Side-chain swaps in a minibinder against a Gordonia histidine kinase

A phenylalanine on a beta strand marked the binding site on the target, a histidine kinase from Gordonia (possibly a single domain of it). Valine and leucine side chains lay near its ring, and loops and helices bordered the sheet. The binder, an 81-residue miniprotein, met this surface mainly through two helices and the loop between them. All structures and outcomes here came from computation, and none was measured in the laboratory.

Target sequence: MTDANDHTAGESRISHVGSFRFLFDTQEWEWSDEVAEMHGYRPGEVTPTTELIAGHKHPDDRQSFEELLATMLDRRIPFSSRHRIVDTEGQVRHVAVVSQQLTDESGTVIGAEGFYLDLTAIEEKAVKDRVDEHVARFREHQGVIEQAKGMISLAYGVSADRAFEVMRWRSQTANVKVNELARSIVTGVHKYVVLPDPVRQSFDHLLLNAHQTDNQSSPHSNSH

Starting binder sequence: SEDEEAIEQIKFLIRFMKAMAENKEDPSSAAERLELLKHVYEFIKAGIENRGLSEETKKELLDLLEKTYQESKEIIKEQAQ

Co-folded model of the target and the binder:
């Protein structure tokens, strides 16, 4: 079912997830390989420490992280947060850190454990999708106005600028947006406008010979 | 198998999402916690949709995720009362 480019699509783990543990009394951190990789390290390259982790927080998020960590140590409660990290190459990543209590066999809270979720790709896609929708909507509106201008220009023998002025005038007097008026014209022309045969034949001639117009010397034939 | 591990990881993340919501001792505001919950939900959803799992399995996991997400939102809102 998959082609050769999709052989890796069967990987067992959700990408961009890593796990961690933190022990309150010793202040020791444990990172999975994935968390190390989110920070820009190879698996096993570093032993995480509070100072290393704080150094990787985006500068604007560092104080907030330090305050939450101090609260976690003081109250012995986990926290969950969303913040930014800066990896070893300077790339900003958006992460959600979710945690719960880590208890020993007696039920005593000894630390926190949880996950880093790298949200960066999801955030970038969401922004791109909103931009693409905006651009697509703009193109549709402009295109229908240009089509209506062409139809009006032909029907009344006026320039495209004059045709737009007619549309603007009617938009104002009927209190209808110009693009809505244009759409009504474009969709309605087939129902309400019938070209007499001589007009169609003249347009047929123009269409079939337009590539030769520079070689013709008869512009007056188009003056009606 | 690799599919079974992915399914178990997804189910664990869904349960962890709810456990995060149930932690009323979290010092974050309800608004901050709801925003984080939304990001976690979106992350898990994308993980399900981008896997090579059968459509039936994806639907089951997405139904579980949606139900759990709505429950988690109500838990956080009730804690704020």
């Amino acid at each position: 079912m998959t082609d050769a480019n999709d052989h890796t699509a069967g990987e067992s783990r959700i990408s961009h997830v890593g796990s961690f543990r933190f022990l309150f009394d010793t202040q020791e951190w444990e990172w999975s390989d994935e968390v190390a990789e989110m920070h820009g390290y190879r698996p096993g390259e570093v032993t995480p420490t509070t100072e290393l982790i704080a150094g990787h927080k985006h500068p604007d998020d560092r104080q907030s992280f330090e305050e939450l960590l101090a609260t976690m140590l003081d109250r012995r409660i986990p926290f969950s947060s969303r913040h930014r990290i800066v990896d070893t190459e300077g790339q900003v990543r958006h992460v959600a850190v979710v945690s719960q209590q880590l208890t020993d066999e007696s039920g005593t809270v000894i630390g926190a454990e949880g996950f880093y979720l790298d949200l960066t790709a999801i955030e970038e896609k969401a922004v791109k999708d909103r931009v693409d929708e905006h651009v697509a909507r703009f193109r549709e509106h402009q295109g229908v106005i240009e089509q209506a201008k062409g139809m009006i220009s032909l029907a009344y023998g006026v320039s495209a600028d004059r045709a737009f002025e007619v549309m603007r005038w009617r938009s104002q007097t009927a209190n209808v947006k110009v693009n809505e008026l244009a759409r009504s014209i474009v969709t309605g022309v087939h129902k309400y406008v019938v070209l007499p045969d001589p007009v169609r034949q003249s347009f047929d001639h123009l269409l079939l010979n337009a590539h030769q117009t520079d070689n013709q010397s008869s512009p007056h034939s188009n003056s009606h | 198998s690799e599919d079974e591990e992915a399914i178990e990881q997804i189910k664990f993340l869904i349960r962890f999402m709810k456990a995060m919501a149930e932690n009323k001792e979290d010092p974050s505001s309800a608004a901050e916690r709801l925003e984080l919950l939304k990001h976690v939900y979106e992350f898990i959803k994308a993980g399900i949709e981008n896997r090579g799992l059968s459509e039936e399995t994806k639907k089951e996991l997405l139904d579980l995720l949606e139900k759990t997400y709505q429950e988690s939102k109500e838990i956080i809102k009730e804690q704020a009362q």

Each variant was made by swapping binder residues in the template, meaning the best design up to that point.

1. E5K and F43L were made together. Binder Glu5, in helix 1, hydrogen-bonded to target Ser12, while Phe43, in helix 2, lay against target Ile14, His16, Val17, Leu117, Asp118, Leu119 and Ile122. As a variant of the template, the pair was a weaker predicted binder. It could not be placed reliably on the target, and either the reversed charge or the smaller hydrophobic side chain may have been responsible.

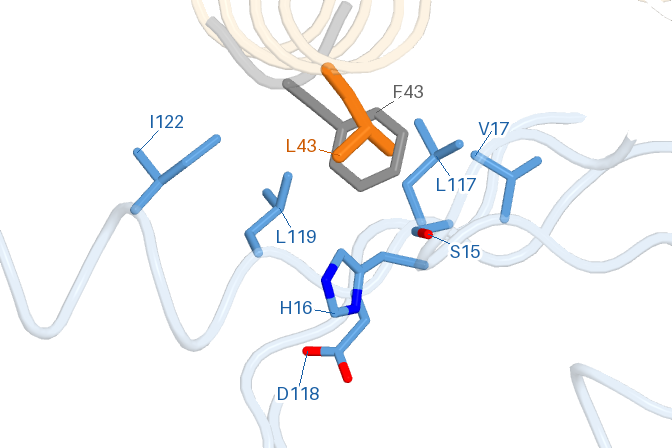
F43L, with the old side chain in gray, the new one in orange and target residues, including Val17, Leu117 and Ile122, in blue. Throughout, dashed lines are the polar contacts of just the one model drawn; only those that persist from model to model count as bonds in the text.

2. K38D reversed the charge of a helix 2 residue that had no lasting contact with the target. The swap was best thought of as an upgrade to predicted binding, and it entered the template. Asp38 made no lasting contact either, so the interface contacts did not explain the gain.

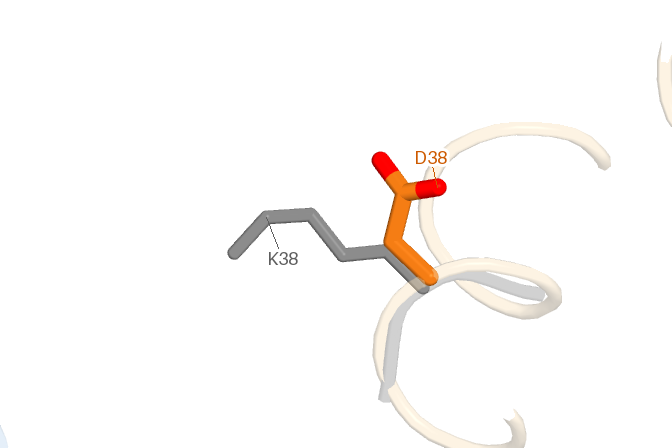
K38D, with no target residue near enough to be drawn.

3. F16D replaced a helix 1 ring that covered target Val98, Ser99, Gln100, Gly114 and Phe115. Of the two, template and variant, the better predicted binder was the template, by a wide margin. Asp16 reached only target Val98 and Phe115. A carboxylate is costly to strip of water, and this hydrophobic patch probably offered it little in return.

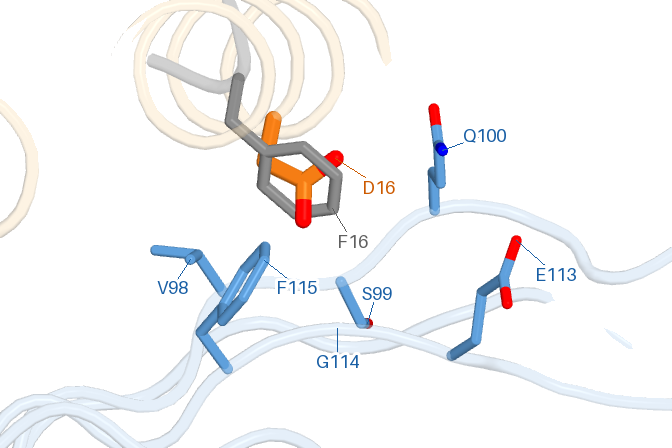
F16D beside target Val98, Gln100, Glu113 and Phe115.

4. Q9N shortened binder Gln9, in helix 1, which rested against target Arg13 and hydrogen-bonded to the backbone of target Ile14. This variant was a far weaker predicted binder than the template, and no dependable bound arrangement emerged. Asparagine kept the amide but was one methylene shorter, which suggested that reach to the target loop mattered.

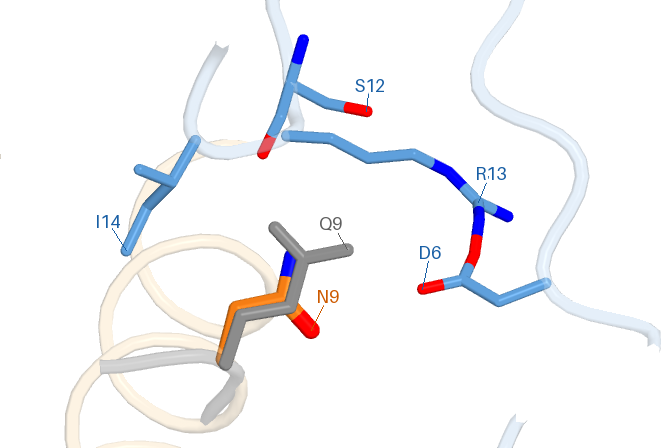
Q9N laid onto the template's pose, near target Ser12, Arg13 and Ile14.

5. N23T changed a residue in the binder's connecting loop that hydrogen-bonded to the backbone of target Pro78. The swap amounted to a large downgrade to predicted binding. The variant's position on the target was uncertain, but the short, branched threonine may have been unable to reproduce the amide's hydrogen bond.

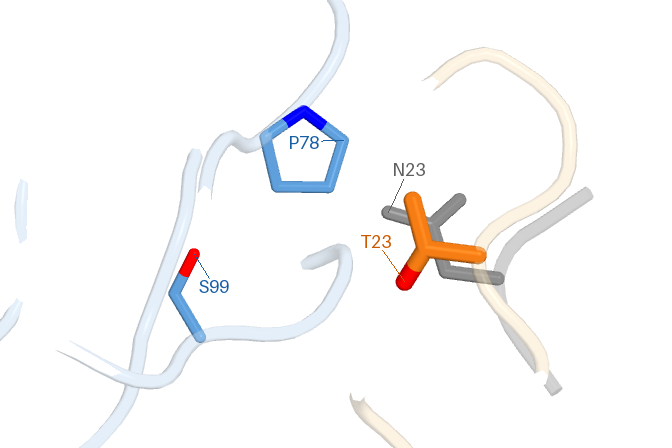
N23T with target Pro78 and Ser99.

6. F43E put an acid in place of the helix 2 ring that touched target Ile14, His16, Val17, Leu117, Leu119 and Ile122. Between template and variant, the template was predicted to bind far better. The variant had no well-defined pose. Glutamate probably failed to cover these largely nonpolar side chains and brought an unwelcome charge among them.

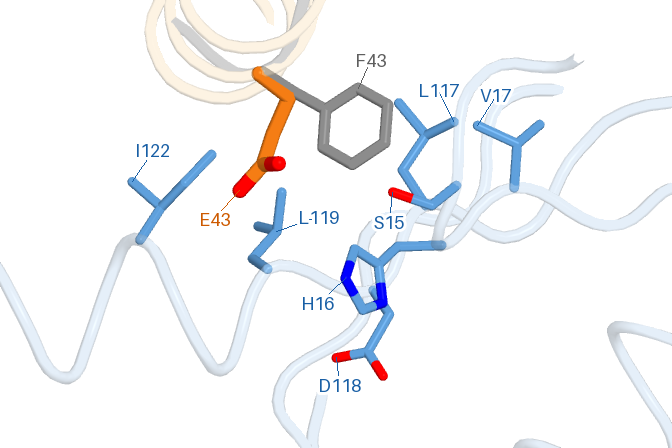
F43E laid onto the template's pose, among target His16, Val17, Leu117, Leu119 and Ile122.

7. L13R and M20H both altered helix 1, where Leu13 contacted target Val17 and Phe115, and Met20 contacted target Ser80 and Val98. The variant was computed to be a much weaker binder. Arg13 of the binder kept only the Val17 contact, while His20 touched Val98 and hydrogen-bonded to Ser80. Binder Gln9 and Arg51 also lost their hydrogen bonds to the target backbone. Charge at a hydrophobic position was a plausible cause, though neither swap was tested alone.

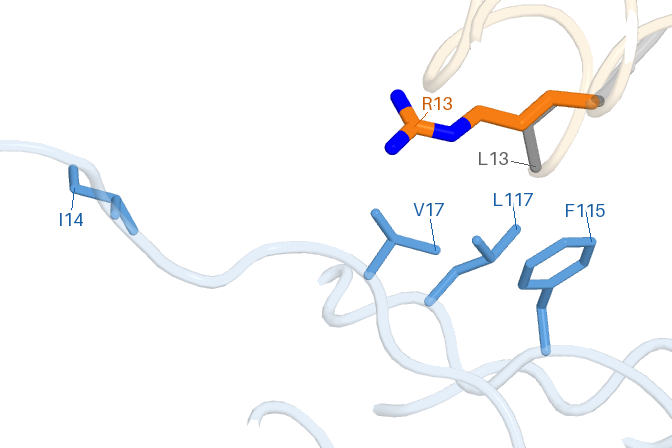
L13R facing target Ile14, Val17, Phe115 and Leu117.

8. V40K and E42D came together in helix 2, where Val40 sat against target Leu117 and Glu42 only grazed target Ile122. The pair counted as a large downgrade to modelled binding, and the complex could not be placed with confidence. A lysine pressed against leucine looked unfavorable, but this variant alone could not separate the two swaps.

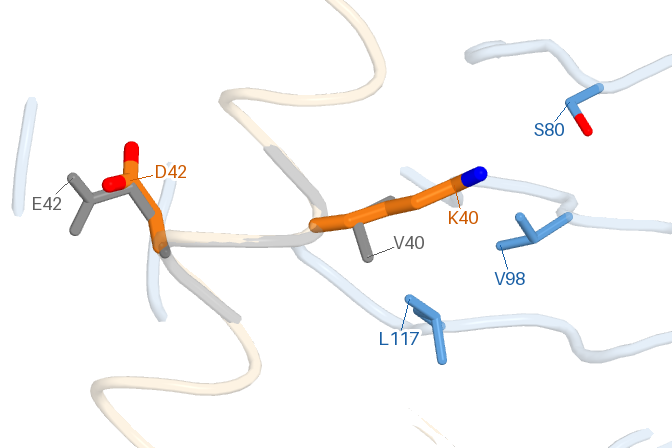
The V40K, E42D variant laid onto the template's pose, near target Ser80, Val98 and Leu117.

9. E42D alone shortened the binder acid that grazed target Ile122. Of template and variant, neither was clearly the better predicted binder, so the template stayed. Asp42 still brushed Ile122, although binder Gln9 no longer leaned on target Arg13. This tolerance pointed to V40K as the likely source of the loss in variant 8.

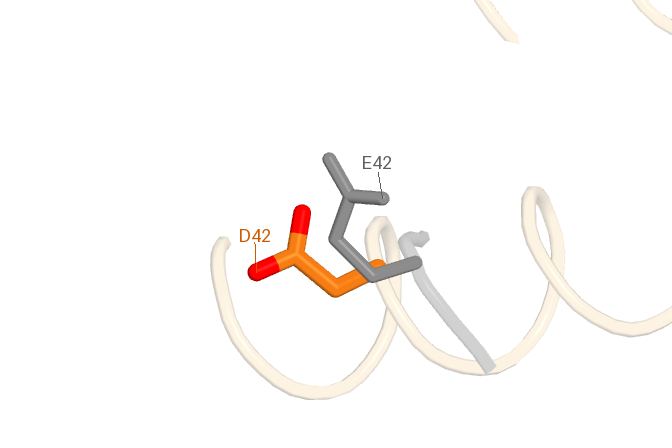
E42D, with no target residue within drawing range.

10. Q9S and F43R changed both helices. Binder Gln9 had engaged target Arg13 and the Ile14 backbone, and Phe43 had covered the patch around target Val17 and Leu117. The variant was expected to be a far weaker binder, and it settled into no reliable pose. Shorter reach at position 9 and charge at position 43 both fitted earlier results, but their shares were unknown.

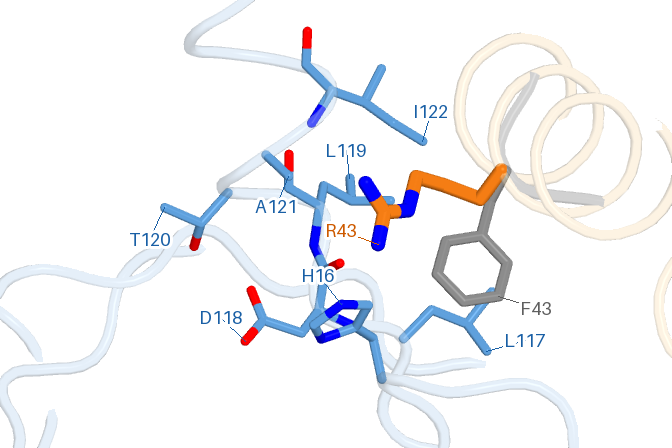
F43R laid onto the template's pose, near target His16, Leu117, Asp118 and Ile122.

11. R15K and R51S replaced two binder arginines. Arg15, in helix 1, had no persistent target contact, and Arg51, in a loop, hydrogen-bonded to the backbone of target Arg13. The pair was an upgrade to predicted binding, and both joined K38D in the template. Neither Lys15 nor Ser51 held a steady contact, so the gain had no visible explanation, although the lost hydrogen bond appeared dispensable.

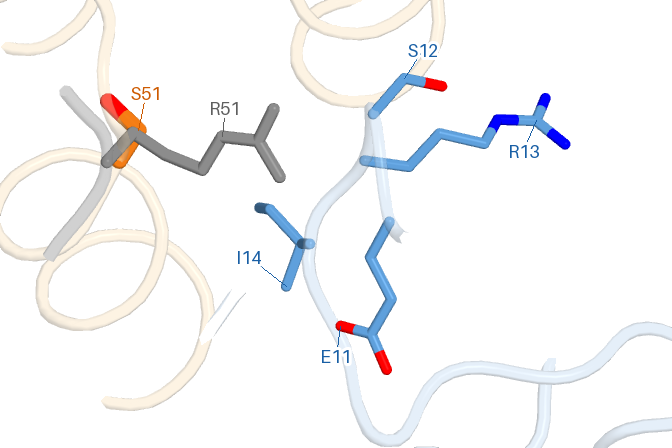
R51S beside target Glu11, Ser12, Arg13 and Ile14.

12. H39N replaced a helix 2 histidine that lay against target Arg82 and Leu119. Of the two designs, the better predicted binder was neither, and the template was kept. Asn39 still touched Leu119 and hydrogen-bonded to Arg82, while binder Met20 and Pro27 lost contact with target Val98 and Thr71, respectively. The gains and losses may have cancelled.

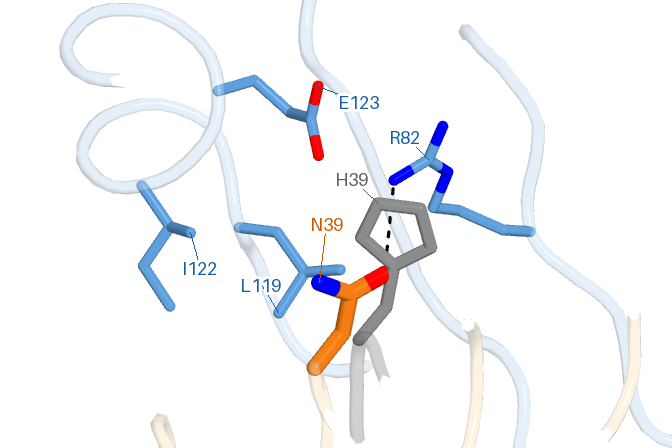
H39N with target Arg82, Leu119, Ile122 and Glu123.

13. D26V changed a connecting-loop aspartate that touched target Phe79 and hydrogen-bonded to the backbone of target Ser80. As a variant of the template, it was a much weaker predicted binder. Val26 merely skimmed target Ile77 and Pro78, and binder Leu36 lost contact with target Ala96. A branched, nonpolar side chain may have suited neither the loop's shape nor the polar backbone opposite.

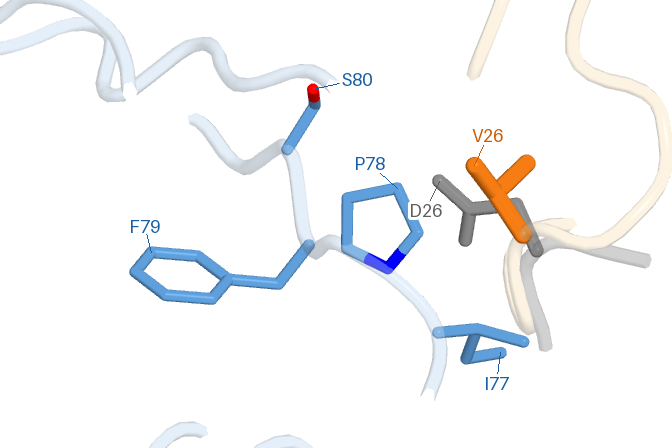
D26V alongside target Ile77, Pro78, Phe79 and Ser80.

14. Q9D replaced the binder glutamine that lay against target Arg13 and Ile14 and bonded to the latter's backbone. The swap was a large downgrade to computed binding. Asp9 formed a salt bridge with target Arg13, but the backbone bond disappeared, as did contacts from binder Leu13, Asp26 and Pro27 to target Val17, Phe79 and Thr71, respectively. A charge pair apparently could not stand in for the longer, neutral amide.

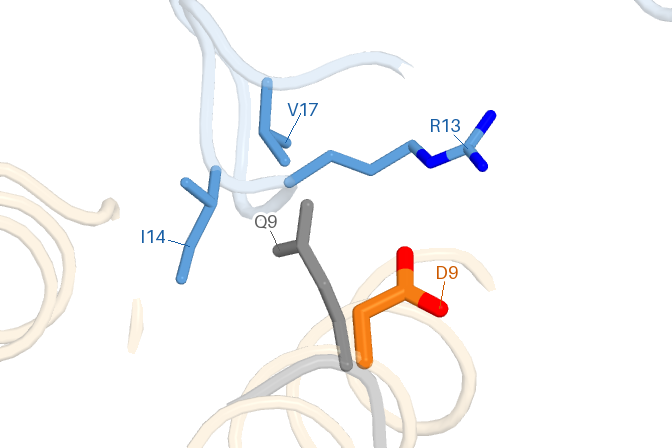
Q9D near target Arg13, Ile14 and Val17.

15. D26Y put a ring in place of the loop aspartate that met target Phe79 and the Ser80 backbone. Of the two, the template was the better predicted binder. Tyr26 lay against both target residues and kept a hydrogen bond to that backbone, but binder Pro27 lost target Thr71. The added bulk may have shifted the loop, though at less cost than valine had brought.

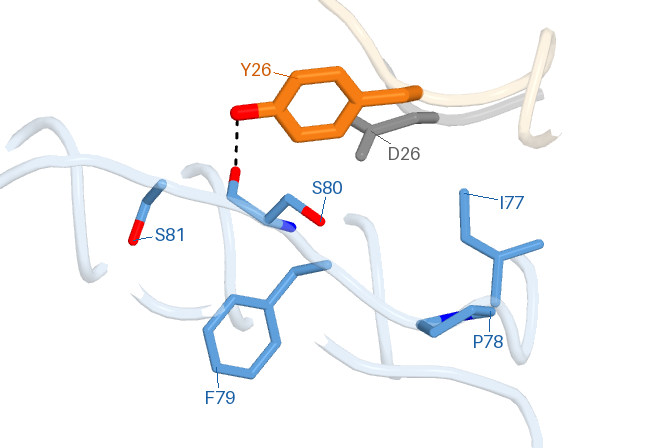
D26Y beside target Pro78, Phe79, Ser80 and Ser81.

16. F16S removed the helix 1 ring that spanned target Val98 to Gln100 and Glu113 to Phe115. The variant was predicted to be about as effective a binder as the template, which was retained. Ser16 touched only Phe115, and binder Leu13 lost target Val17, so the contacts did not explain the tolerance. Although variant 3 had used an earlier template, the comparison suggested that its penalty came more from aspartate's charge than from the missing ring.

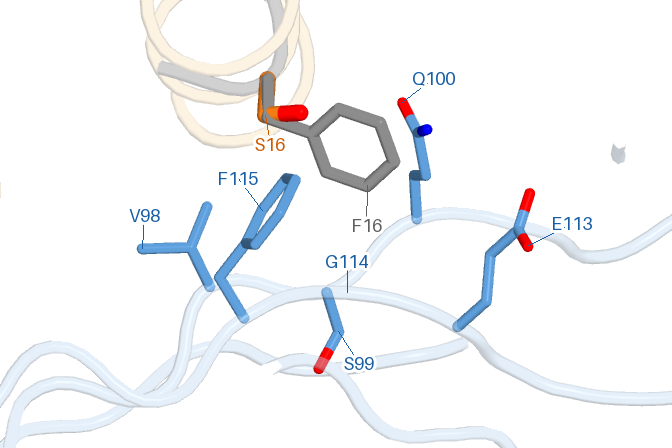
F16S opposite target Val98, Gln100, Glu113 and Phe115.

17. L13K was combined with D26Y. Binder Leu13 had contacted target Val17 and Phe115, and Asp26 had contacted target Phe79 and Ser80. Together they were a large downgrade to predicted binding. The binder took a different pose, with Lys13 against target Phe115 and Tyr26 against target Arg82. Since D26Y alone had cost less, the lysine probably added to the loss, consistent with a nonpolar preference at position 13.

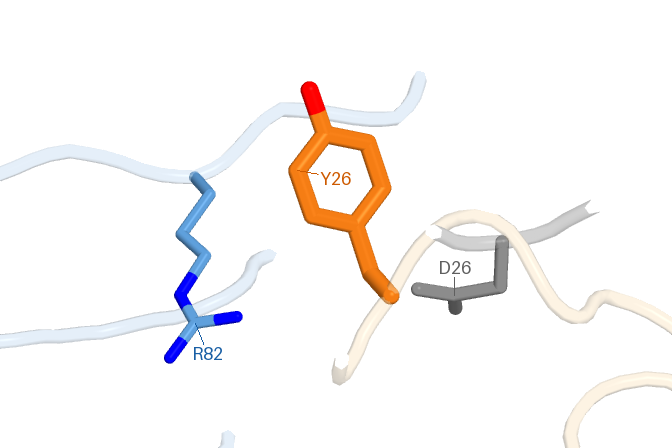
D26Y near target Arg82, with the template binder laid onto the new pose.

18. F12Q exchanged a helix 1 ring that rested on target Phe115 for a neutral amide. Of template and variant, the better predicted binder was the variant, by far, and it became the template. Gln12 still touched Phe115, while binder Asp26 lost its contact with target Phe79 and its bond to the Ser80 backbone. Glutamine may have suited a partly exposed position, but the contacts did not account for so large a gain.

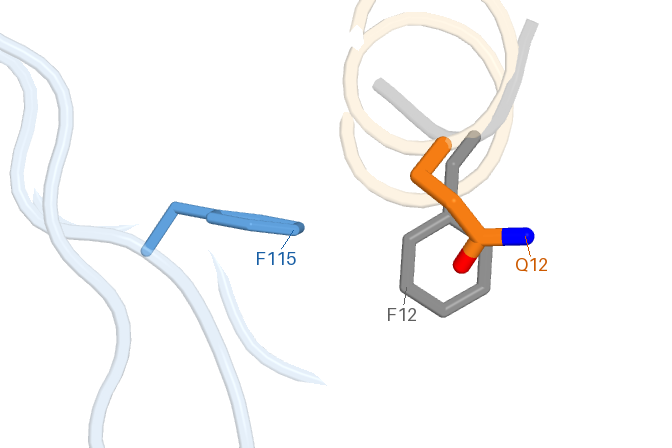
F12Q next to target Phe115.

The best design overall carried F12Q, R15K, K38D and R51S. It had a confidently modelled interface and was predicted to bind far better than the starting design.

Final binder sequence: SEDEEAIEQIKQLIKFMKAMAENKEDPSSAAERLELLDHVYEFIKAGIENSGLSEETKKELLDLLEKTYQESKEIIKEQAQ

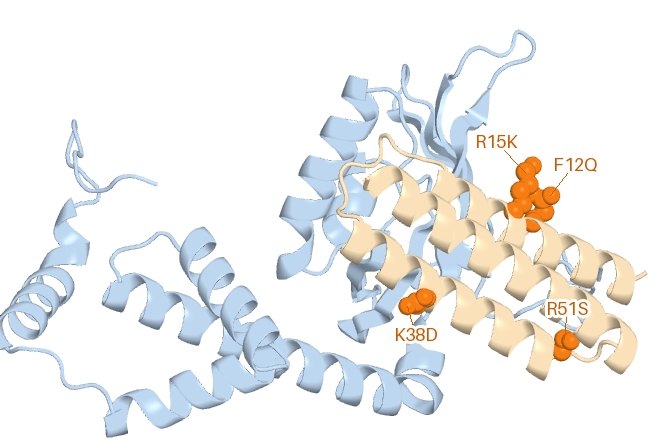
The whole final complex, with the target in pale blue, the binder in pale orange and the side chains that differ from the start as orange spheres.

Across the series, the predictions favored a nonpolar center on the binder: Leu13 against target Val17 and Phe115, Val40 against target Val98 and Leu117, and a large aromatic Phe43 among target Ile14, Val17, Leu117, Leu119 and Ile122. Every variant with a charge at one of these positions fared far worse, although only F43E tested that alone. Binder Ile10, Met20 and Leu36 extended the nonpolar face but were never varied singly. Binder position 16 accepted phenylalanine or serine and was a poor place for aspartate.

Around that center, the predictions favored polar binder side chains of particular length and shape. Gln9 reached the backbone of target Ile14, Asn23 reached that of target Pro78, and the replacements tried at both were best avoided. Aspartate was preferred to valine or tyrosine at binder position 26, even though its hydrogen bond was absent from the final model, and glutamine was strongly preferred to phenylalanine at position 12. There was more freedom at positions 39, which took histidine or asparagine, and 42, which took either acid. Away from steady contact, the predictions favored Asp38 and the pairing of Lys15 with Ser51, for reasons the interface did not reveal.